# Reading an antibody interface with cytochrome C2

Our target is a protein from Pseudomonadota, annotated as cytochrome C2. The site is a helical face rich in glutamate, bordered by loops and by stretches near both ends of the chain.

Here is the target sequence: MSIQRIQPNSRLSRALVYDGRVYVTGQVARNRVQDVFAQTTEVLGLIDELLEESGSDKNHILFAQIWLRNIEADFAQMNAAWEAWIEDGHVPARATVEAKLAAPDILVEIAVTAATVKE

And here is our starting binder, an antibody Fv: VH: QVQLVQSGAEVKKPGSSVKVSCKASGGTFGSRRINWVRQAPGQGLEWMGGILPISGTANYAQKFQGRVTITADKSTSTAYMELSSLRSEDTAVYYCARRLPQISLNGGRTDVWGQGTTVTVSS VL: QSVLTQPPSASGTPGQRVTISCSGSSSLMLSNYINWYQQLPGTAPKLLIYDDDKRASGVPDRFSGSKSGTSASLAISGLQSEDEADYYCAAYDLALSVWVFGGGIKLTVL

In silico complex, binder last:
């Protein structure tokens, strides 16, 4: 089996496809003056694009790892954006934890693993 | 060679509907969004909507919500755009388009566009 | 409603460098990449620049893109007569899941 690398650079690939699985690198918002709801919405949009490019979609996510800079303050608003995005009957496994992310204005980071869609 | 081939030109009366087809070949149909963009004579590009064929999920520009229906048939690798309640201002060239994946470290991206379908709405 | 704004026309002479502009709201421009399309008369649009500053496959290096704040630019160096075309900026608005095109700019080569 070969590894397909999606949008690679010298440090990482933004997604990988291997053996019917898609691994999406942790996504953070580009516009970081936004609140956590808007940052999550942007992050989920970035994940949509990477899944599409990888032969998958949000309904084939197996696992989502969510990191919040301040889980006590931001859990509810992050979930509001997540729940607006998720479709009924396609809820993935998920873990949400607090972490000191790469910069103080990054409020949320999300990485997903998904199954490819066979044609 | 990834290609998008559209159905031929159409002449329609006001109040009728038109359904334009866009057949994909030379690549994976289901995993890439197909977008519909139109251009009236002497005017700019206007996005109408798109579809992700894997899920069948379509989204639409607000201007066309309620008049446009975008669908996909995976068995024939064909997307469709249907515009109803046609008016003279719907006279335009209608394009389908799809972005190709970037799968090499130093490769650039490209888009594939259909040849365009001229729809003329006149009485 | 997301809007990208371009001047309606620009001109230049062969061999010059021309810069074509595109602007939008802070929320649109800071969250989303800008792409650039060339449209020759009677043809479908062709992708020139994607993700603000990356050249599409087969595009000459005399075409370059940039973005600063809420303003994006397409630069054409060594202007040639075949560069006479309409040019559009575009963005995919991640928050609304919609494509946005600028109004386009007609470039005339004198």
């Amino acid at each position: 089996m070969s590894i397909q690398r999606i949008q690679p650079n010298s440090r990482l690939s933004r997604a990988l496809v291997y053996d019917g699985r898609v691994y999406v690198t942790g996504q953070v918002a580009r516009n970081r003056v936004q609140d956590v709801f808007a940052q999550t919405t942007e992050v989920l949009g970035l994940i949509d694009e990477l899944l599409e490019e990888s032969g998958s979609d949000k309904n084939h996510i197996l696992f989502a790892q969510i990191w919040l800079r301040n889980i006590e303050a931001d859990f509810a608003q992050m979930n509001a954006a997540w729940e607006a995005w998720i479709e009924d009957g396609h809820v993935p496994a998920r873990a949400t934890v607090e972490a000191k992310l790469a910069a103080p204005d990054i409020l949320v980071e999300i990485a997903v693993t998904a199954a490819t869609v066979k044609e | 060679q990834v290609q998008l081939v559209q159905s031929g030109a159409e002449v329609k009366k006001p109040g009728s509907s038109v359904k334009v087809s866009c057949k994909a070949s030379g690549g994976t149909f289901g995993s890439r969004r197909i977008n519909w963009v139109r251009q009236a004579p002497g005017q700019g590009l206007e996005w109408m909507g798109g579809i992700l064929p894997i899920s069948g999920t379509a989204n639409y520009a607000q201007k066309f919500q309620g008049r446009v229906t975008i669908t996909a048939d995976k068995s024939t690798s064909t997307a469709y755009m249907e515009l109803s309640s046609l008016r003279s201002e719907d006279t335009a060239v209608y394009y389908c388009a799809r972005r190709l994946p970037q799968i090499s470290l130093n490769g650039g991206r490209t888009d594939v566009w259909g040849q365009g379908t001229t729809v003329t709405v006149s009485s | 409603q997301s809007v990208l704004t371009q001047p309606p026309s620009a001109s230049g002479t062969p061999g010059q460098r021309v810069t074509i502009s595109c602007s939008g709201s802070s929320s649109l421009m800071l969250s989303n990449y800008i792409n650039w399309y060339q449209q020759l008369p009677g043809t479908a649009p062709k992708l020139l620049i994607y993700d603000d500053d990356k050249r599409a496959s087969g595009v000459p290096d005399r075409f370059s893109g940039s973005k600063s704040g809420t303003s994006a630019s397409l630069a054409i160096s060594g202007l040639q007569s075949e560069d006479e075309a309409d040019y559009y900026c575009a963005a995919y608005d991640l928050a609304l899941s919609v494509w946005v095109f600028g109004g386009g700019i007609k470039l005339t080569v004198l």

Binder residues carry the label VH or VL, and numbering is sequential along each chain. Every structure and every outcome you will meet comes from computer prediction, and none is measured.

At the start, VH Arg33 and VH Arg109 form salt bridges with target Glu52 and Glu53, respectively. The third VL loop lies against the same helix, while the first sits by target Arg30 and Asn31. We compare each mutant with the parent, meaning the best design so far.

## VH p.Ser31Trp / VL p.Leu30Asn

We begin with a mutation in the first loop of each chain, and the pair is predicted to be harmless. VH Ser31 only grazes target Glu52, Gly55 and Glu119, and tryptophan, for all its bulk, does no more. At VL 30, asparagine rests against target Asn31 just as leucine does. With nothing gained, we keep the parent.

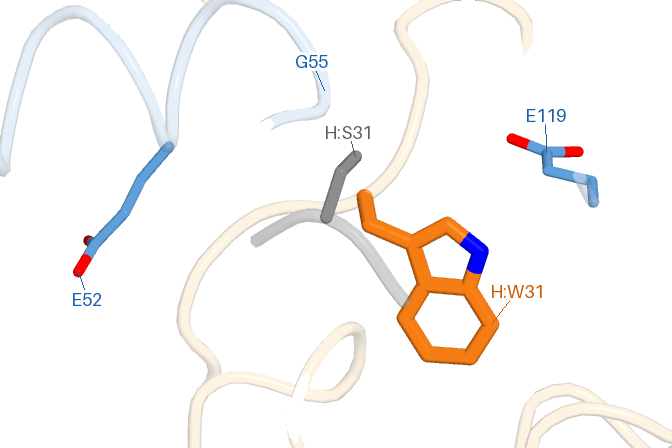
VH p.Ser31Trp near target Glu52, Gly55 and Glu119, with the old side chain gray, the new one orange and target residues blue. Only one of the repeated predictions is pictured each time, with dashes for its possible hydrogen bonds; the text counts only contacts that most of the models share.

## VL p.Ser27Gln / VL p.Tyr33Glu

These two mutations in the first VL loop are neither favored nor disfavored by the calculation. VL Glu33 keeps the tyrosine's contact with target Arg30 and adds a salt bridge, while VL Gln27 merely brushes target Asn31 and Gln34. Meanwhile, VL Leu94 loses contact with target Glu49, which may offset the new charge pair. The parent stays.

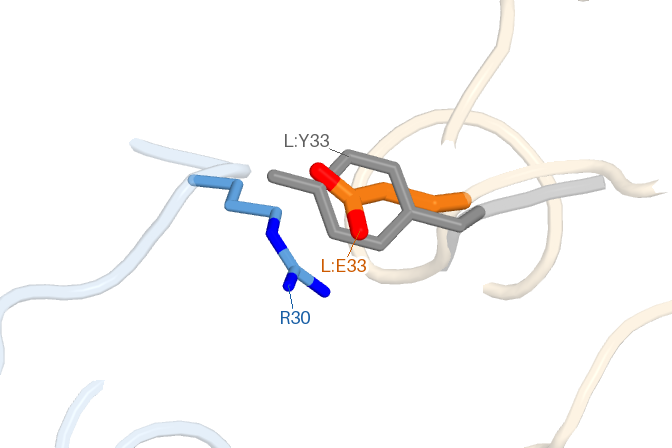
VL p.Tyr33Glu beside target Arg30.

## VL p.Ser31Arg / VL p.Tyr92Thr

Arginine at VL 31 with threonine at VL 92 is predicted to be very harmful. In the parent, VL Ser31 hydrogen-bonds to target Arg30, Asn31 and Glu42, and VL Tyr92 leans on target Glu49. The mutant cannot be placed reliably, so we have no new contacts to inspect. Arginine may crowd the serine's niche, or threonine may fall short of the helix. We drop both.

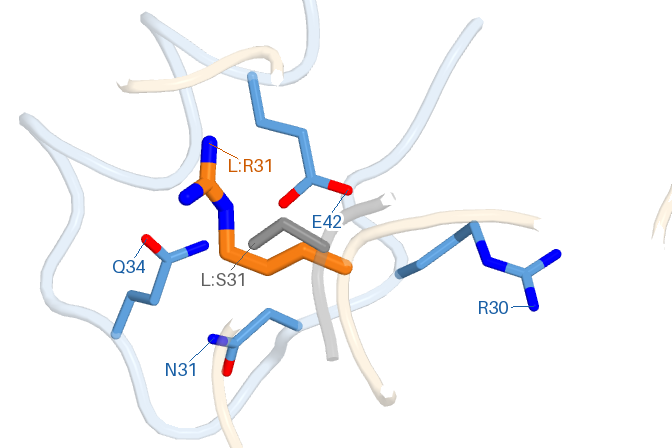
VL p.Ser31Arg with target Arg30, Asn31, Gln34 and Glu42.

## VH p.Phe29Arg / VH p.Arg33Tyr

The calculation strongly disfavors this pair in the first VH loop, and we discard it. Tyrosine cannot reproduce the salt bridge from VH Arg33 to target Glu52, which is a plausible cause. But VH Phe29, which has no consistent target contact, may support the loop from within. Without a dependable model of the mutant complex, both explanations remain open.

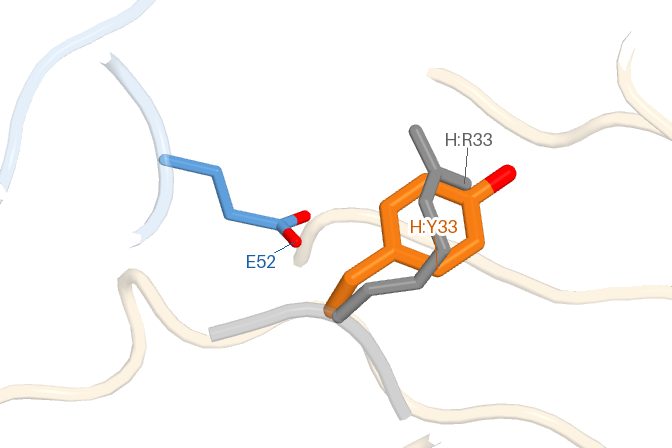
VH p.Arg33Tyr, overlaid on the parent's pose, beside target Glu52.

## VH p.Pro101Lys / VL p.Leu30Lys

Now we introduce two lysines, and the result is predicted to be very harmful. In the parent, VH Pro101 sits against target Glu53 and VL Leu30 against target Asn31; the mutant finds no convincing placement. You might expect lysine to suit a nearby glutamate, but perhaps the proline is needed to shape the third VH loop. The VL lysine could also be responsible, and neither goes forward.

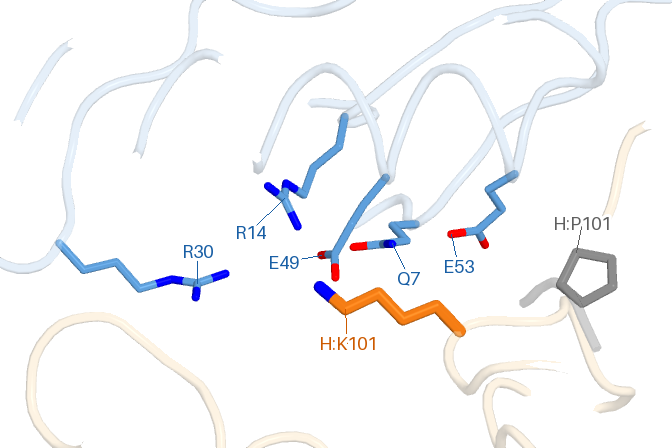
VH p.Pro101Lys, overlaid on the parent's pose, with target Gln7, Arg14, Arg30, Glu49 and Glu53.

## VH p.Gly30His / VL p.Leu30Tyr

Changing position 30 in both chains comes out as harmless in the prediction. VH His30 reaches target Glu119, where glycine makes no lasting contact, and VL Tyr30 takes over the leucine's contact with target Asn31. Touching the target's last residue may be worth little because chain ends are often mobile. We stay with the parent.

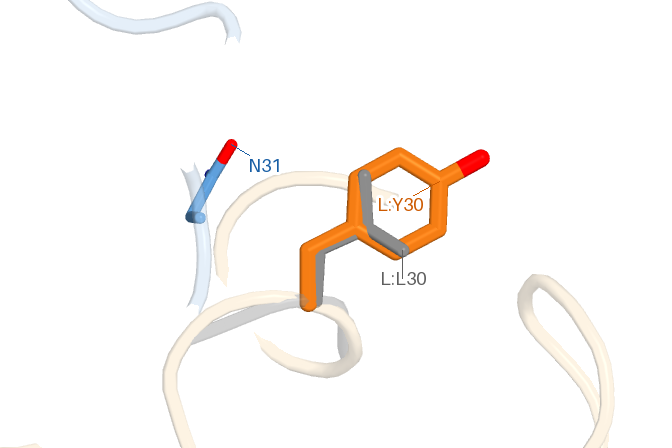
VL p.Leu30Tyr beside target Asn31.

## VL p.Ser27Thr / VL p.Tyr92Lys

Threonine at VL 27 with lysine at VL 92 is predicted to be helpful. Like the tyrosine, VL Lys92 lies against target Glu49, but its positive tip adds a salt bridge. VL Thr27, like the serine, only skims target Asn31. The lysine therefore looks the likelier contributor, although the pair does not isolate it. This mutant becomes the parent.

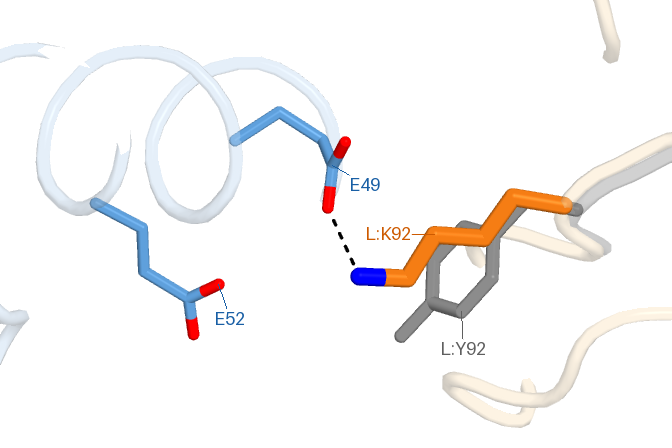
VL p.Tyr92Lys with target Glu49 and Glu52.

## VH p.Arg33Ile / VH p.Arg109Gly

Replacing these two arginines is heavily disfavored by the calculation. In the parent, VH Arg33 pairs with target Glu52 and VH Arg109 with target Glu53. Neither isoleucine nor glycine carries a charge, and no trustworthy complex emerges. We can infer that at least one of these arginines matters a great deal, and we keep both.

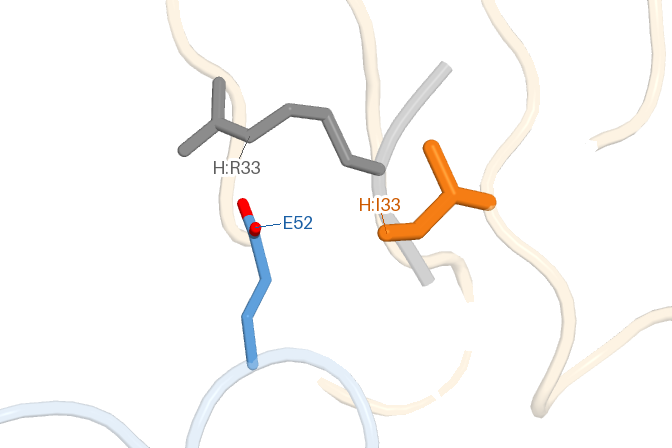
VH p.Arg33Ile beside target Glu52.

## VH p.Ser104Glu / VH p.Leu105Lys

Placing opposite charges side by side in the third VH loop is favored by the calculation. In the parent, VH Leu105 contacts target Asn9, whereas lysine stretches along Pro8, Asn9 and Ser10. Its long chain and charged end may suit this largely polar loop.

VH Glu104, like the serine, hardly reaches target Pro8. Elsewhere, VH Thr28 now meets target Glu119 and VH Ile103 meets target Gln4, so the benefit may be spread out. Both mutations pass into the new parent.

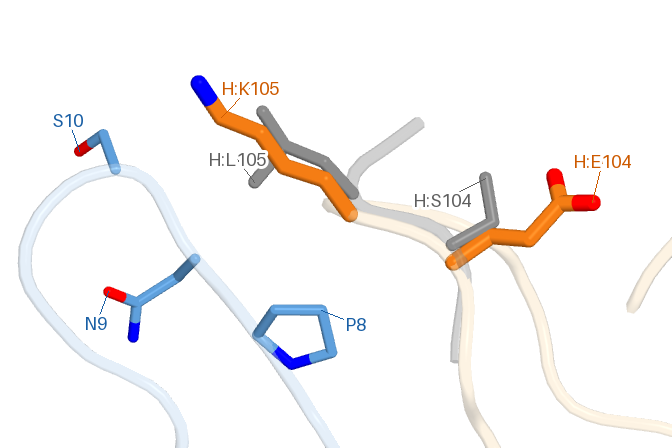
VH p.Ser104Glu / VH p.Leu105Lys with target Pro8, Asn9 and Ser10.

## VH p.Leu52Val / VH p.Pro101Glu

This pair, in the second and third VH loops, is predicted to be harmful. VH Val52 preserves the leucine's contact with target Glu52. VH Glu101 still touches target Glu53, but now brings like charges together.

The backbone hydrogen bond between VH Gln102 and target Gln7 also disappears, as do contacts from VH Thr28 to target Glu119 and VH Ser31 to target Gly55. Repulsion, loss of the proline's rigidity, or both may be at work. We retain the parent.

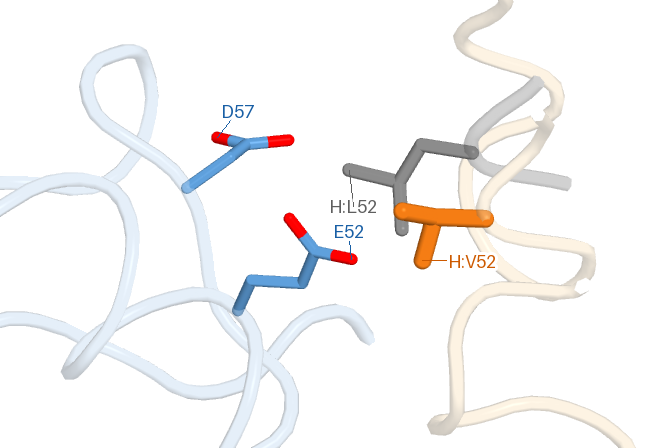
VH p.Leu52Val with target Glu52 and Asp57.

## VH p.Asn106Phe / VL p.Leu30Ser

The calculation disfavors phenylalanine at VH 106 combined with serine at VL 30. Neither the old nor the new VH 106 engages the target steadily, and VL Ser30 keeps the contact with target Asn31. VH Leu52 does slip away from target Glu52, but the contacts offer no clear explanation. The parent stands.

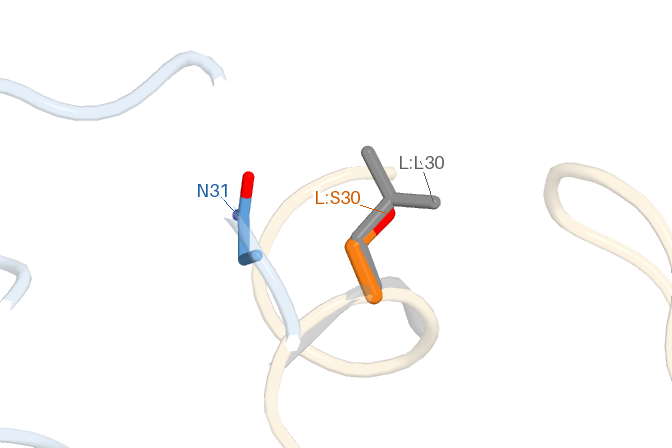
VL p.Leu30Ser beside target Asn31.

## VH p.Asn106Arg / VL p.Ala95Arg

An extra arginine in each chain is predicted to be harmless. VH Arg106, like the asparagine, finds no regular partner. VL Arg95 settles against target Thr41, which alanine scarcely reaches, and VL Ser31 gains a hydrogen bond to target Glu42. Neither arginine forms a salt bridge with the target, and neither is carried forward.

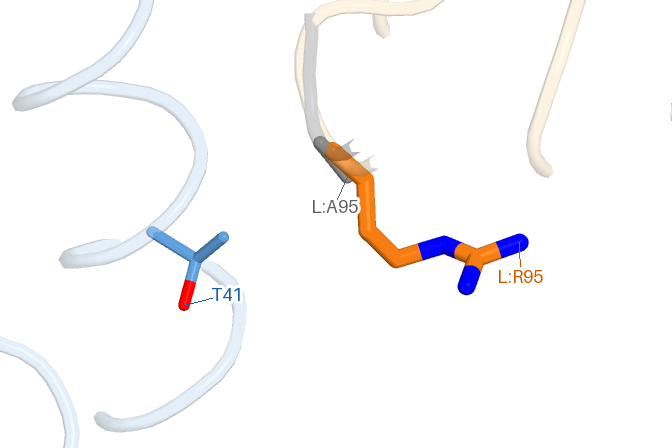
VL p.Ala95Arg beside target Thr41.

## VH p.Lys105Leu / VL p.Lys92Tyr

Returning these two lysines to their starting residues is predicted to be harmful. VL Tyr92 loses the salt bridge and most of the contact with target Glu49. VH Leu105 keeps target Pro8 and Asn9 but gives up Ser10, and VH Ile103 leaves target Gln4. A hydrogen bond gained between VL Ser31 and target Glu42 apparently cannot compensate.

Because VL Thr27 and VH Glu104 remain, this mutant supports the lysines as a pair, without separating them. They stay in the parent.

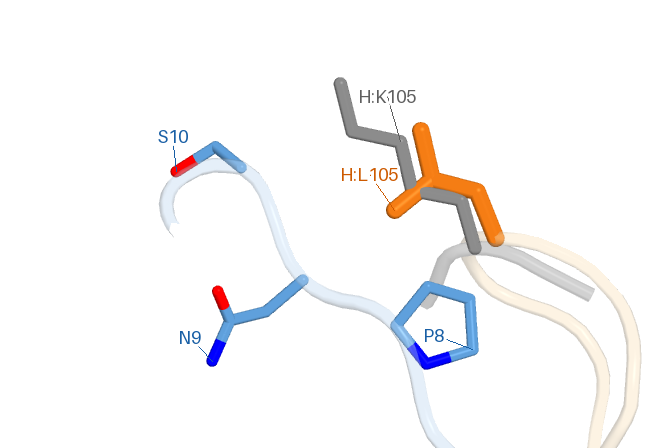
VH p.Lys105Leu with target Pro8, Asn9 and Ser10.

## VH p.Leu52Asn / VH p.Gln102Leu

Asparagine at VH 52 with leucine at VH 102 is favored by the calculation. VH Asn52 draws back from target Glu52, while VH Arg33 now presses against that glutamate as well as bridging to it. Perhaps the arginine has more room.

VH Leu102 keeps the glutamine's packing against target Gln7 and its backbone hydrogen bonds with target Gln7 and Glu53, so these do not require a glutamine side chain. We cannot divide the credit, and both mutations go forward.

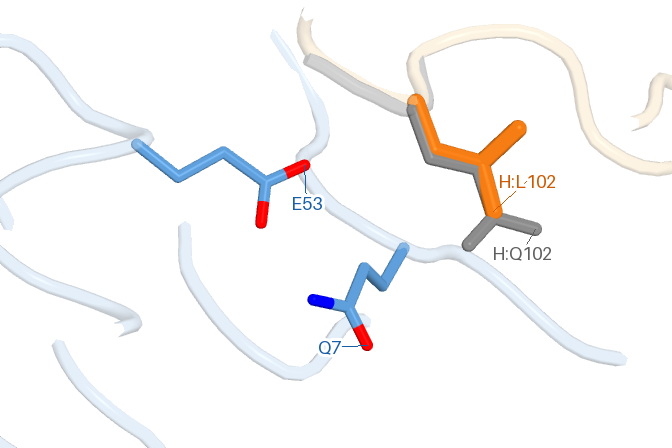
VH p.Gln102Leu with target Gln7 and Glu53.

## What this target wants from a binder

That mutant is our best design overall, confidently modelled and strongly favored over the start. It carries VH p.Leu52Asn / p.Gln102Leu / p.Ser104Glu / p.Leu105Lys and VL p.Ser27Thr / p.Tyr92Lys.

Here is its sequence: VH: QVQLVQSGAEVKKPGSSVKVSCKASGGTFGSRRINWVRQAPGQGLEWMGGINPISGTANYAQKFQGRVTITADKSTSTAYMELSSLRSEDTAVYYCARRLPLIEKNGGRTDVWGQGTTVTVSS VL: QSVLTQPPSASGTPGQRVTISCSGSSTLMLSNYINWYQQLPGTAPKLLIYDDDKRASGVPDRFSGSKSGTSASLAISGLQSEDEADYYCAAKDLALSVWVFGGGIKLTVL

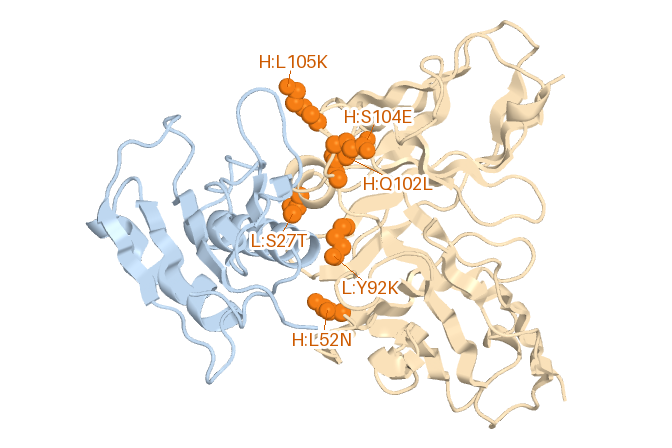
The whole final complex, with the target pale blue, the binder pale orange and side chains that differ from the start as orange spheres.

The predictions favor positive side chains placed to meet the helix's glutamates: VL Lys92 for target Glu49, VH Arg33 for Glu52 and VH Arg109 for Glu53. Around them, the favored design has nonpolar packing, with VL Leu94 on the helix, VH Ile54 on target Val117 and Glu119, and VH Ile103 on target Gln4. VH Leu102 holds target Gln7 backbone to backbone. Lysine at VH 105 belongs to the favored combination too, although its contacts do not persist in the final model.

At the neighboring loop, the favored design keeps small, polar VL Ser31 hydrogen-bonded to target Asn31. Target Arg30 meets VL Asn32, Tyr33 and Asp52, the last through a salt bridge, though the like charge of VL Lys67 lies close by.

As for what to avoid, the predictions disfavor mutants that remove the bridging arginines, put a charged residue in place of VH Pro101, or combine arginine at VL 31 with threonine at VL 92. Each warning comes from paired mutations, so blame on any single residue is an inference. Extra bulk or charge at the rim brings no predicted gain in several mutants, even when it adds a contact.